# Fitting a nanobody to a charged surface on a bacterial cupin

A site that mixes acidic, basic and nonpolar groups is a difficult one: a binder must replace the water around each buried charge while fitting the neutral surface between them. The target here, a bacterial cupin, spreads such a site across helix, strand and loop. All structures and binding outcomes below are computed predictions, not measurements.

Target sequence: MTQNSTEFVDNFRSGEVITTGFEGWSDEIKDEFKRNEFNGHIGSELVFENNRVRVWNMTLAPGEKMPAHRHVLDYFWTAVTPGRFLQRNHDGTTYESSYDAGVTHYYKVEHGEFALHNLENVGDTTMIFTTVEFKNSANEPLEL

Starting nanobody: EVQLVESGGGLVQAGGSLRLSCVASGIKSPLEFAAWYRQPPGNERDWVATIGPFGTNYADSVKGRFTVSRDNAKNTLYLQMNSLEPEDTATYYCWDDRRSIWGQGTLVTVSS

The predicted pose of the binder on its target:
């Protein structure tokens, strides 16, 4: 019997690509990425940590953003509320996504790889995410 | 309406110290990710220091002389500037990353 594992990769994309090549980035946004290149605070509040996981909450009112932050660990996030975000990736690509509460996206970060991006609430509701990082990953955790 | 208001600027002799304040009003959450910038006369605005949950970071030109801090109960960001040099002459601005807003600026003039 072939077990199809639960390897259904959630649609891993950060959303639909809306611009590339740093189009529309202000100098402040470019500086944000330089200043935060190794920022390991991937959420608003670290709410739990042990030797296996870090658990974060993120809360963004409409128009607020989480500045650029770096993921080096495997992680997932779950949307607590529905919303719409715009996410800028360090390569100059900008994504947009609309989502329902309960949407969950998992990301595996391979050895030597990283994600560096920000997140902006472009909807009209408060964004609330729970994010879990797994310390037993291919890369070492960033210091906080 | 959210506003950032800087204060504490003025004329100071080289080697002196100043403490700048940035008071946030109309906010419902603290200044979590914030920064100080400065604009020397006739030049572009340059990053000076950042404070966030992760700690602080500084431009090389100010490391060891400037210290950024905050008081969340007062919604206030501070910049302690020591060992000031004439090259530190600039209008200093605070920046709120979370809300993408600038303060009005406070002028610092360092004379020799």
């Amino acid at each position: 019997m072939t077990q199809n594992s639960t390897e259904f990769v959630d649609n891993f994309r950060s959303g639909e690509v809306i611009t590339t090549g740093f189009e529309g980035w202000s100098d402040e946004i470019k500086d944000e990425f330089k200043r935060n290149e190794f920022n390991g605070h991937i959420g608003s509040e670290l709410v739990f940590e042990n030797n296996r996981v870090r658990v974060w909450n993120m809360t963004l009112a409409p128009g607020e953003k989480m500045p650029a932050h770096r993921h080096v660990l495997d992680y997932f996030w779950t949307a607590v509320t529905p919303g719409r975000f715009l996410q800028r990736n360090h390569d100059g690509t900008t994504y947009e996504s609309s989502y329902d509460a309960g949407v969950t996206h998992y990301y595996k970060v391979e050895h030597g790889e990283f994600a560096l991006h920000n997140l902006e609430n472009v909807g009209d509701t408060t964004m609330i995410f729970t994010t879990v990082e797994f310390k037993n990953s291919a890369n070492e955790p960033l210091e906080l | 309406e959210v506003q950032l208001v800087e204060s504490g600027g003025g004329l100071v002799q080289a080697g002196g110290s100043l403490r700048l304040s940035c008071v946030a009003s109309g906010i419902k959450s603290p200044l979590e990710f914030a920064a100080w910038y400065r604009q020397p006369p006739g030049n572009e605005r340059d990053w000076v220091a950042t404070i966030g949950p992760f700690g602080t970071n500084y431009a090389d030109s100010v490391k060891g002389r400037f210290t950024v801090s905050r008081d969340n109960a007062k919604n206030t960001l501070y910049l302690q500037m020591n060992s000031l040099e004439p090259e530190d002459t600039a209008t200093y601005y605070c920046w709120d990353d979370r809300r993408s807003i600038w303060g009005q600026g406070t002028l610092v003039t360092v004379s020799s």

Nanobody numbering is sequential rather than by an antibody scheme, and residues belong to the binder unless assigned to the target. Each mutant is built on and compared with the reference, the best design so far.

## 1. Phe33Leu/Asp97Glu/Arg99Gly

Phe33, in CDR1, rests on target Met66 and Pro67. In CDR3, Asp97 forms a salt bridge with target Arg35, as Arg99 does with target Glu64. The substitutions are predicted to be affinity-reducing and are dropped. No reliable binding mode emerges, and none can be blamed individually.

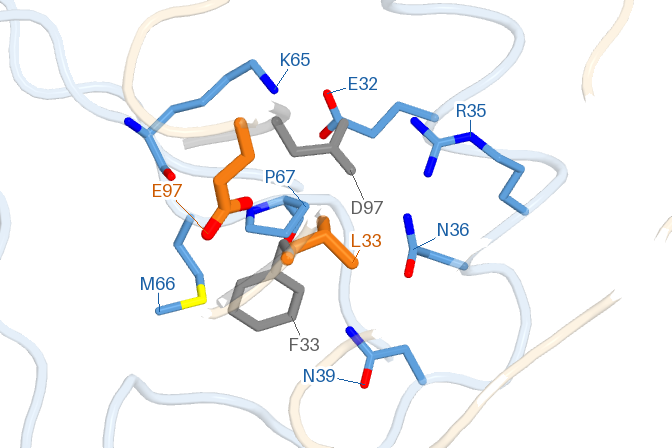
Asp97Glu and Phe33Leu overlaid on the earlier pose, with old side chains gray, new ones orange, and target residues, including Arg35 and Pro67, blue. The close-ups each come from a single predicted structure, whose polar contacts are dashed; the description keeps to bonds found in a majority of the models.

## 2. Arg98Trp

Arg98, in CDR3, pairs with target Glu64 and hydrogen-bonds to the backbones of target Thr59 and Lys65. With tryptophan in place, the binder is expected to underperform the reference. Its placement is uncertain; the rigid indole may fit poorly where a flexible chain lay.

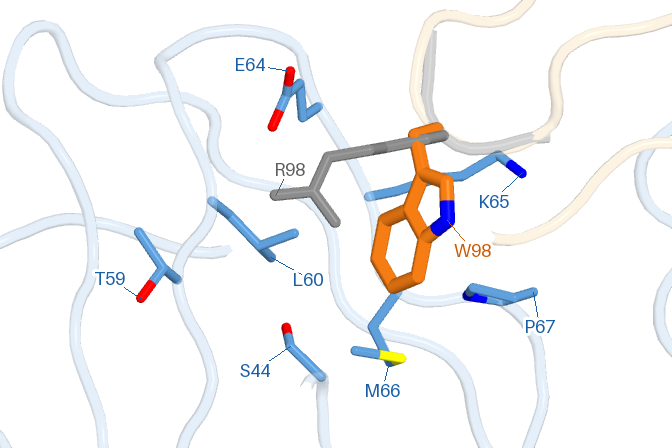
Arg98Trp overlaid on the earlier pose, near target Thr59, Glu64 and Lys65.

## 3. Ser29Arg/Phe54Leu/Asp97Asn

Ser29 (CDR1) grazes target Glu64, Phe54 (CDR2) lies against target Asn39 and His41, and Asp97 pairs with target Arg35. The modelled effect on binding is unfavorable, with no dependable pose. Neutralizing Asp97 is a plausible cause, but is not tested separately.

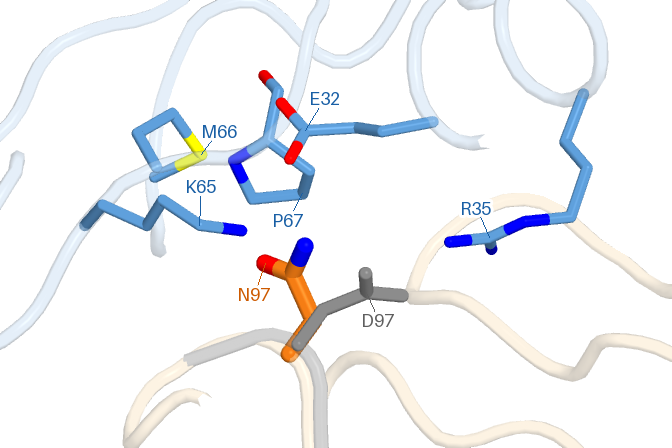
Asp97Asn overlaid on the earlier pose, near target Glu32 and Arg35.

## 4. Glu32Gln/Phe54Leu/Arg99Tyr

The binder's Glu32 (CDR1) brushes target Ser44, Phe54 covers target Asn39 and His41, and Arg99 pairs with target Glu64. Introducing these substitutions lowers predicted affinity, so the starting design remains the reference. The new contacts are unresolved, though losing the Arg99 charge may contribute.

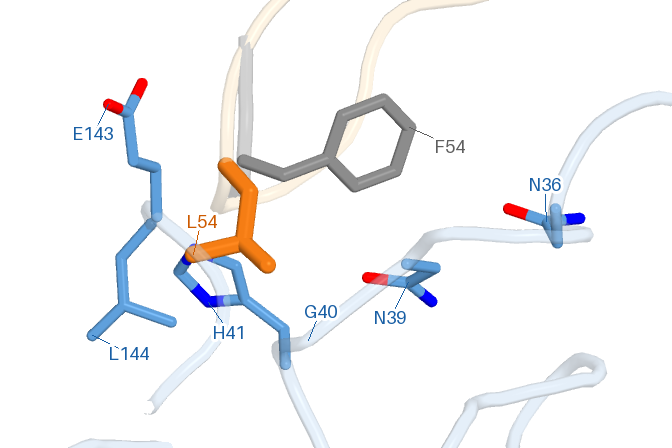
Phe54Leu overlaid on the earlier pose, near target Asn39 and His41.

## 5. Ser29Asp/Phe54Gly/Arg98Met

Ser29 skims target Glu64, Arg98 forms a salt bridge with it, and Phe54 meets target Asn39 and His41. This mutant is predicted to bind more strongly and becomes the reference.

Met98 keeps the backbone hydrogen bond to target Lys65 and packs against target Pro67. Asp29 has no lasting contact, Gly54 just reaches target Leu144, and Ala35 settles against target Arg35. Flexible, nonpolar methionine may suit the proline ring, but the gain belongs to the whole set.

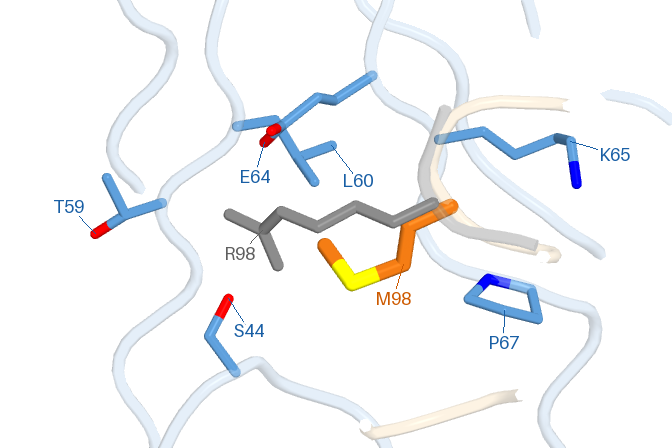
Arg98Met beside target Glu64, Lys65 and Pro67.

## 6. Arg99Leu

Arg99 still forms its salt bridge with target Glu64. Leucine destabilizes the modelled complex and is discarded. It lies against the same glutamate, suggesting that contact alone cannot replace a complementary charge.

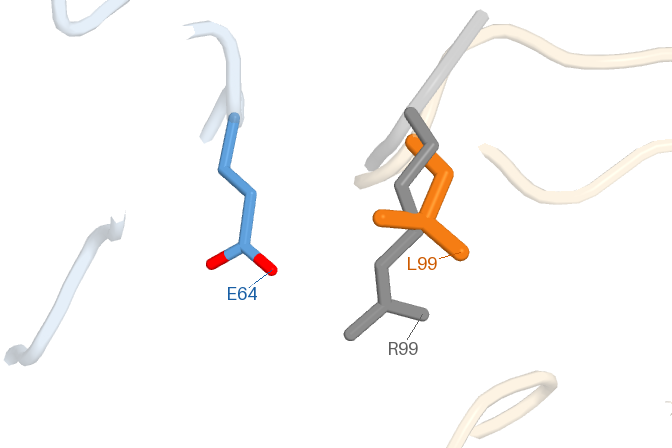
Arg99Leu beside target Glu64.

## 7. Gly55Asn

Gly55, in CDR2, has no persistent target contact. The substitution is computed to be affinity-enhancing and is kept. Asn55 lightly touches target Asn39, His41 and Leu144, contacts too faint to explain the gain securely.

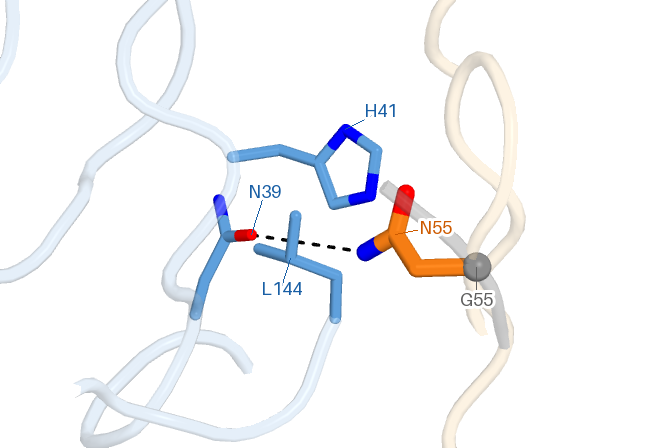
Gly55Asn near target Asn39, His41 and Leu144, with the old binder overlaid on the new pose.

## 8. Lys28Pro

Lys28, in CDR1, does not steadily engage the target. With proline in place, the binder is predicted to roughly match the reference, which is retained. Proline finds no partner either, probably explaining the indifference.

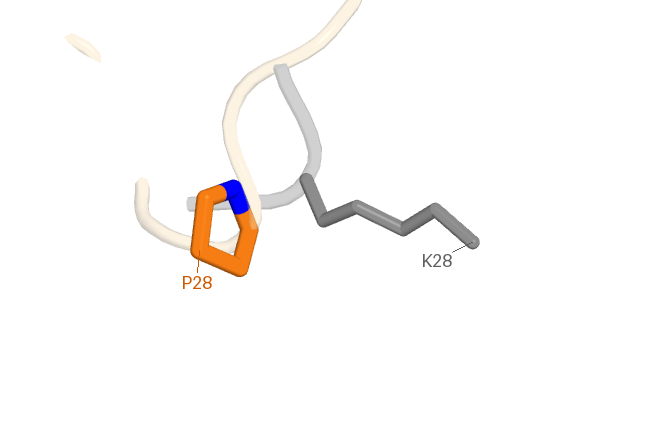
Lys28Pro, with no target residue close enough to draw.

## 9. Ala34Val/Gly52Asn

Neither Ala34 (CDR1) nor Gly52 (CDR2) maintains contact with the target. The pair is favorable for predicted binding and is carried forward. Asn52 hydrogen-bonds to target Asn36, while Val34 stays out of contact. Amides can both donate and accept hydrogen bonds, making that pairing a plausible cause, although valine could contribute indirectly.

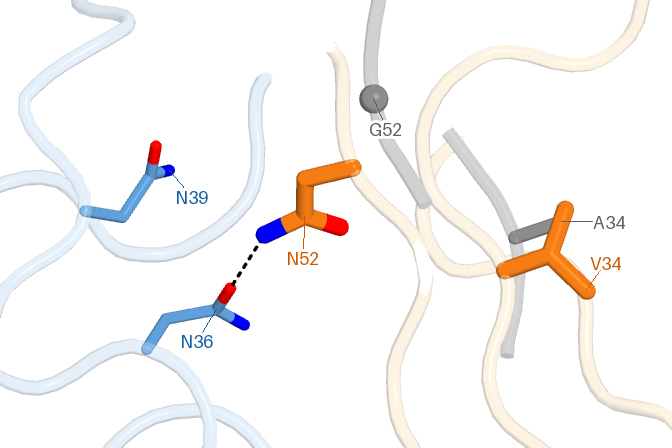
Gly52Asn and Ala34Val, with target Asn36 and Asn39.

## 10. Phe33Trp

Phe33 now sits against target His41, Met66 and Pro67. Introducing tryptophan leaves predicted affinity about the same, and the reference stands. Trp33 keeps target His41 and Pro67 but loses Met66, while the binder's Met98 renews its packing on that proline. These changes may cancel.

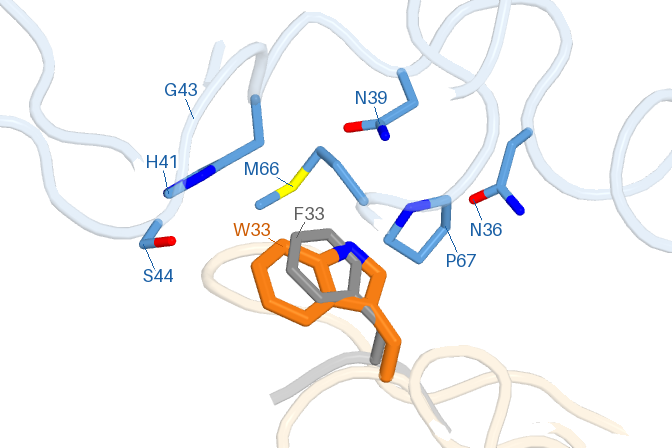
Phe33Trp near target His41, Met66 and Pro67.

## 11. Phe33Tyr

The same phenyl ring, resting on target His41, Met66 and Pro67, receives a hydroxyl. The mutant is expected to bind more strongly and becomes the reference.

Tyr33 hydrogen-bonds to target Asn39 while still covering target Pro67. Elsewhere, Ser100 gains a hydrogen bond to target Lys65, and Asp97 and Met98 pack against target Glu32 and Pro67, respectively. Tyrosine probably suits this boundary between polar and nonpolar surface by adding a bond that neither phenylalanine nor tryptophan makes.

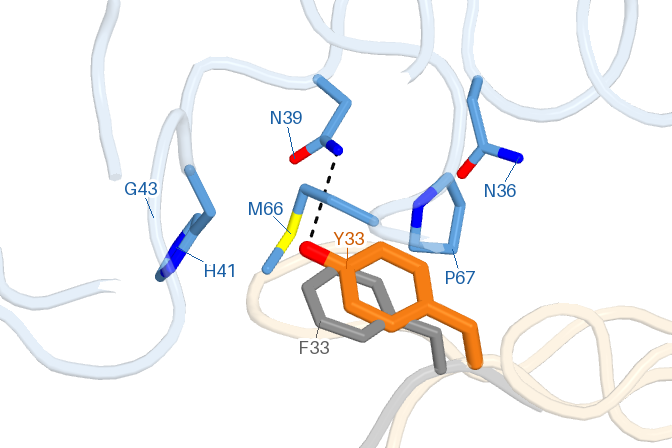
Phe33Tyr near target Asn39 and Pro67.

## 12. Asp97Leu

Asp97, although close to the like-charged target Glu32, pairs with target Arg35, hydrogen-bonds to target Asn36 and makes a backbone hydrogen bond to target Lys65. Leucine greatly destabilizes the predicted complex, leaving no trustworthy pose. A hydrocarbon side chain presumably cannot sustain this polar network.

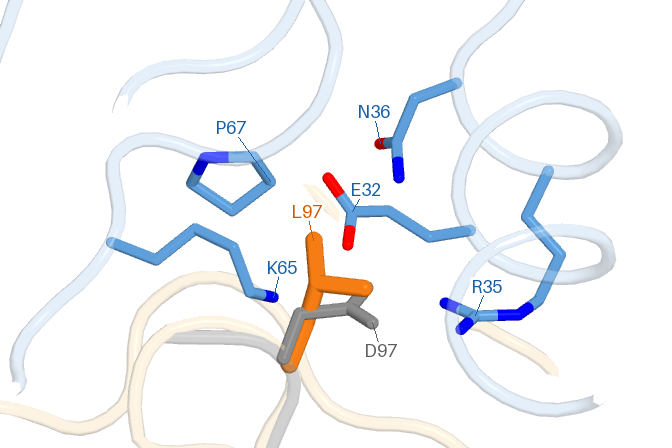
Asp97Leu overlaid on the earlier pose, near target Arg35 and Asn36.

## 13. Pro53Ile

Pro53, in CDR2, leans on target His41. The substitution is predicted to be affinity-reducing. Isoleucine meets the same histidine, so contacts do not explain the loss; proline's backbone constraint may matter.

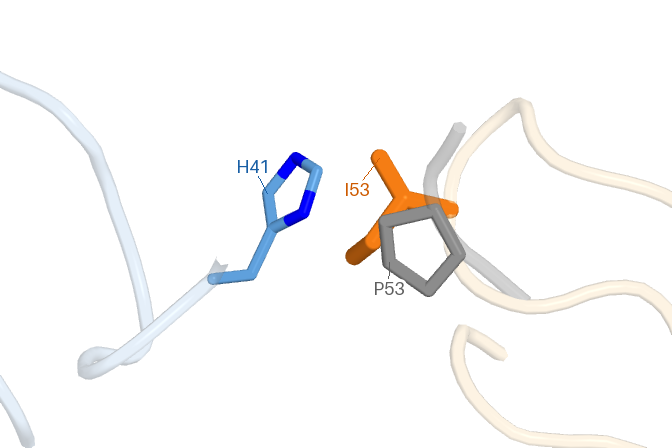
Pro53Ile beside target His41.

## 14. Trp95Val

Trp95, in CDR3, lies against the target's helical Glu28. With valine in place, the binder is predicted to fall far below the reference. Val95 has no stable contact, and Ala35 and Asp97 lose their packing on target Arg35 and Glu32, respectively. New hydrogen bonds from Thr50 and Asn57 to target Arg35 do not compensate. The large indole probably helps seat the binder against the helix.

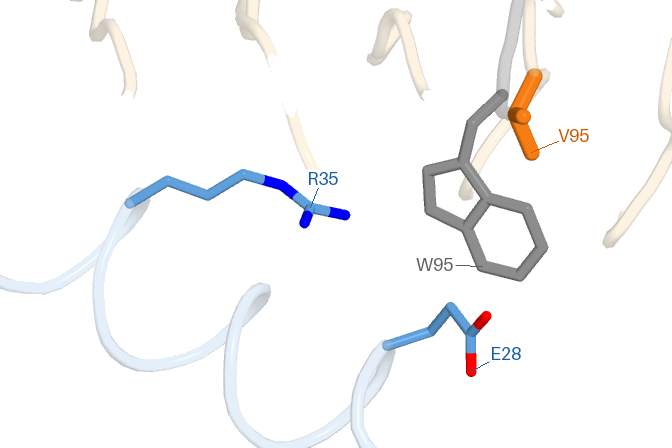
Trp95Val near target Glu28 and Arg35.

## 15. Met98Phe

Met98 touches target Pro67 and bonds, backbone to backbone, with target Lys65. Phenylalanine is unfavorable for modelled binding. It keeps that bond but packs instead on target Leu60, Glu64 and Lys65. Meanwhile, Asp97 loses its bond to target Asn36, and Ala35 and Arg99 lose packing contacts. As with tryptophan, a rigid ring may disturb its neighbors.

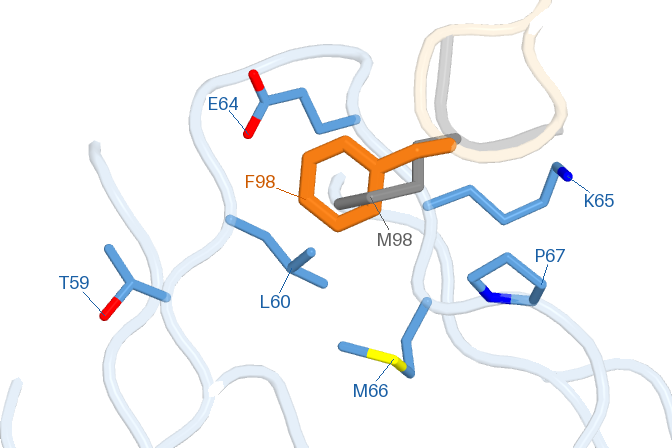
Met98Phe near target Leu60, Glu64 and Lys65.

## 16. Pro53Ser

Pro53, against target His41, is exchanged for a small polar residue. Introducing serine lowers computed affinity, although that contact survives. Tyr33 and Asn55 gain contacts, but Asp97 loses its packing on target Glu32 and bond to target Asn36, and Met98 leaves target Pro67. Together with isoleucine, this suggests that proline shapes the loop.

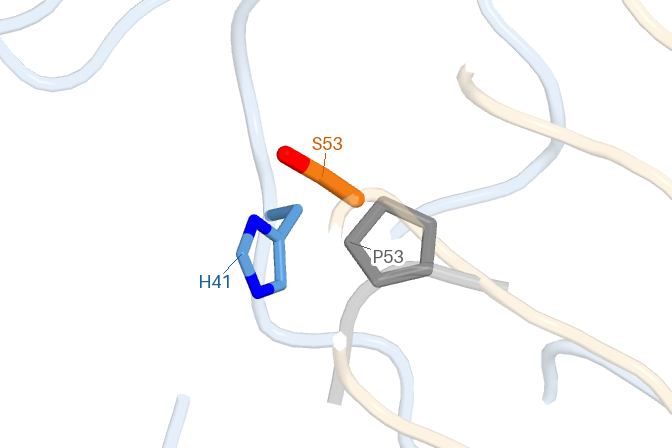
Pro53Ser beside target His41.

## 17. Asp97Val

Asp97, the partner of target Arg35 and Asn36, is replaced by a short branched side chain. This mutant is predicted to bind far more weakly and cannot be placed with confidence. Since leucine fares similarly, lost polarity is a likelier cause than size.

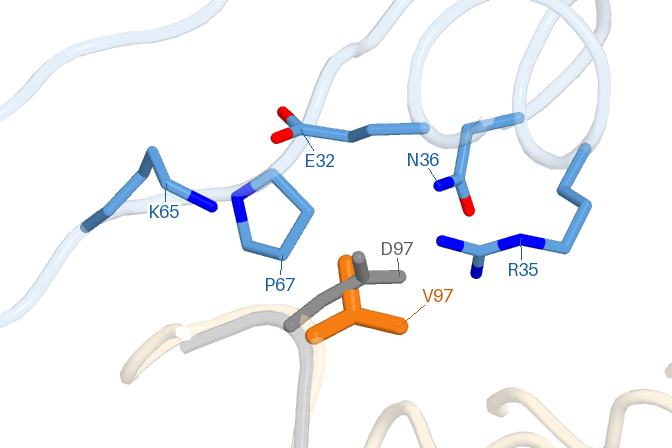
Asp97Val overlaid on the earlier pose, near target Arg35 and Asn36.

## What the target wants from a binder

The best design is mutant 11, carrying Ser29Asp/Phe33Tyr/Ala34Val/Gly52Asn/Phe54Gly/Gly55Asn/Arg98Met. It is predicted to bind far better than the start, through a confidently modelled interface.

Final sequence: EVQLVESGGGLVQAGGSLRLSCVASGIKDPLEYVAWYRQPPGNERDWVATINPGNTNYADSVKGRFTVSRDNAKNTLYLQMNSLEPEDTATYYCWDDMRSIWGQGTLVTVSS

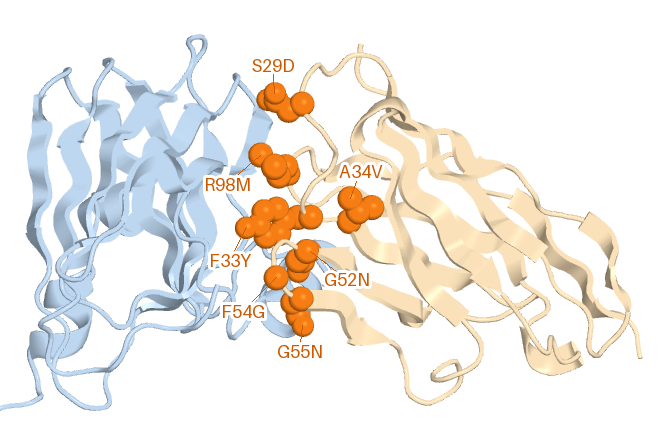
The final complex, with the target pale blue, the binder pale orange, and side chains that differ from the start as orange spheres.

The predictions favor a CDR3 with a large aromatic at 95 against target Glu28, aspartate at 97 facing target Arg35, and a positive charge at 99 facing target Glu64. Tyrosine at 33 serves both target Pro67 and Asn39, while CDR2 does best with proline at 53 and asparagine at 55. Flexible Met98 and polar Asn52 are also favored, though only tested alongside other substitutions. Framework Tyr37, Trp47 and Trp102 contact the target's helical residues but are never varied.

The predictions argue most strongly against nonpolar residues at 97 and a small side chain at 95, and also against aromatic rings at 98, an uncharged residue at 99, and replacing Pro53.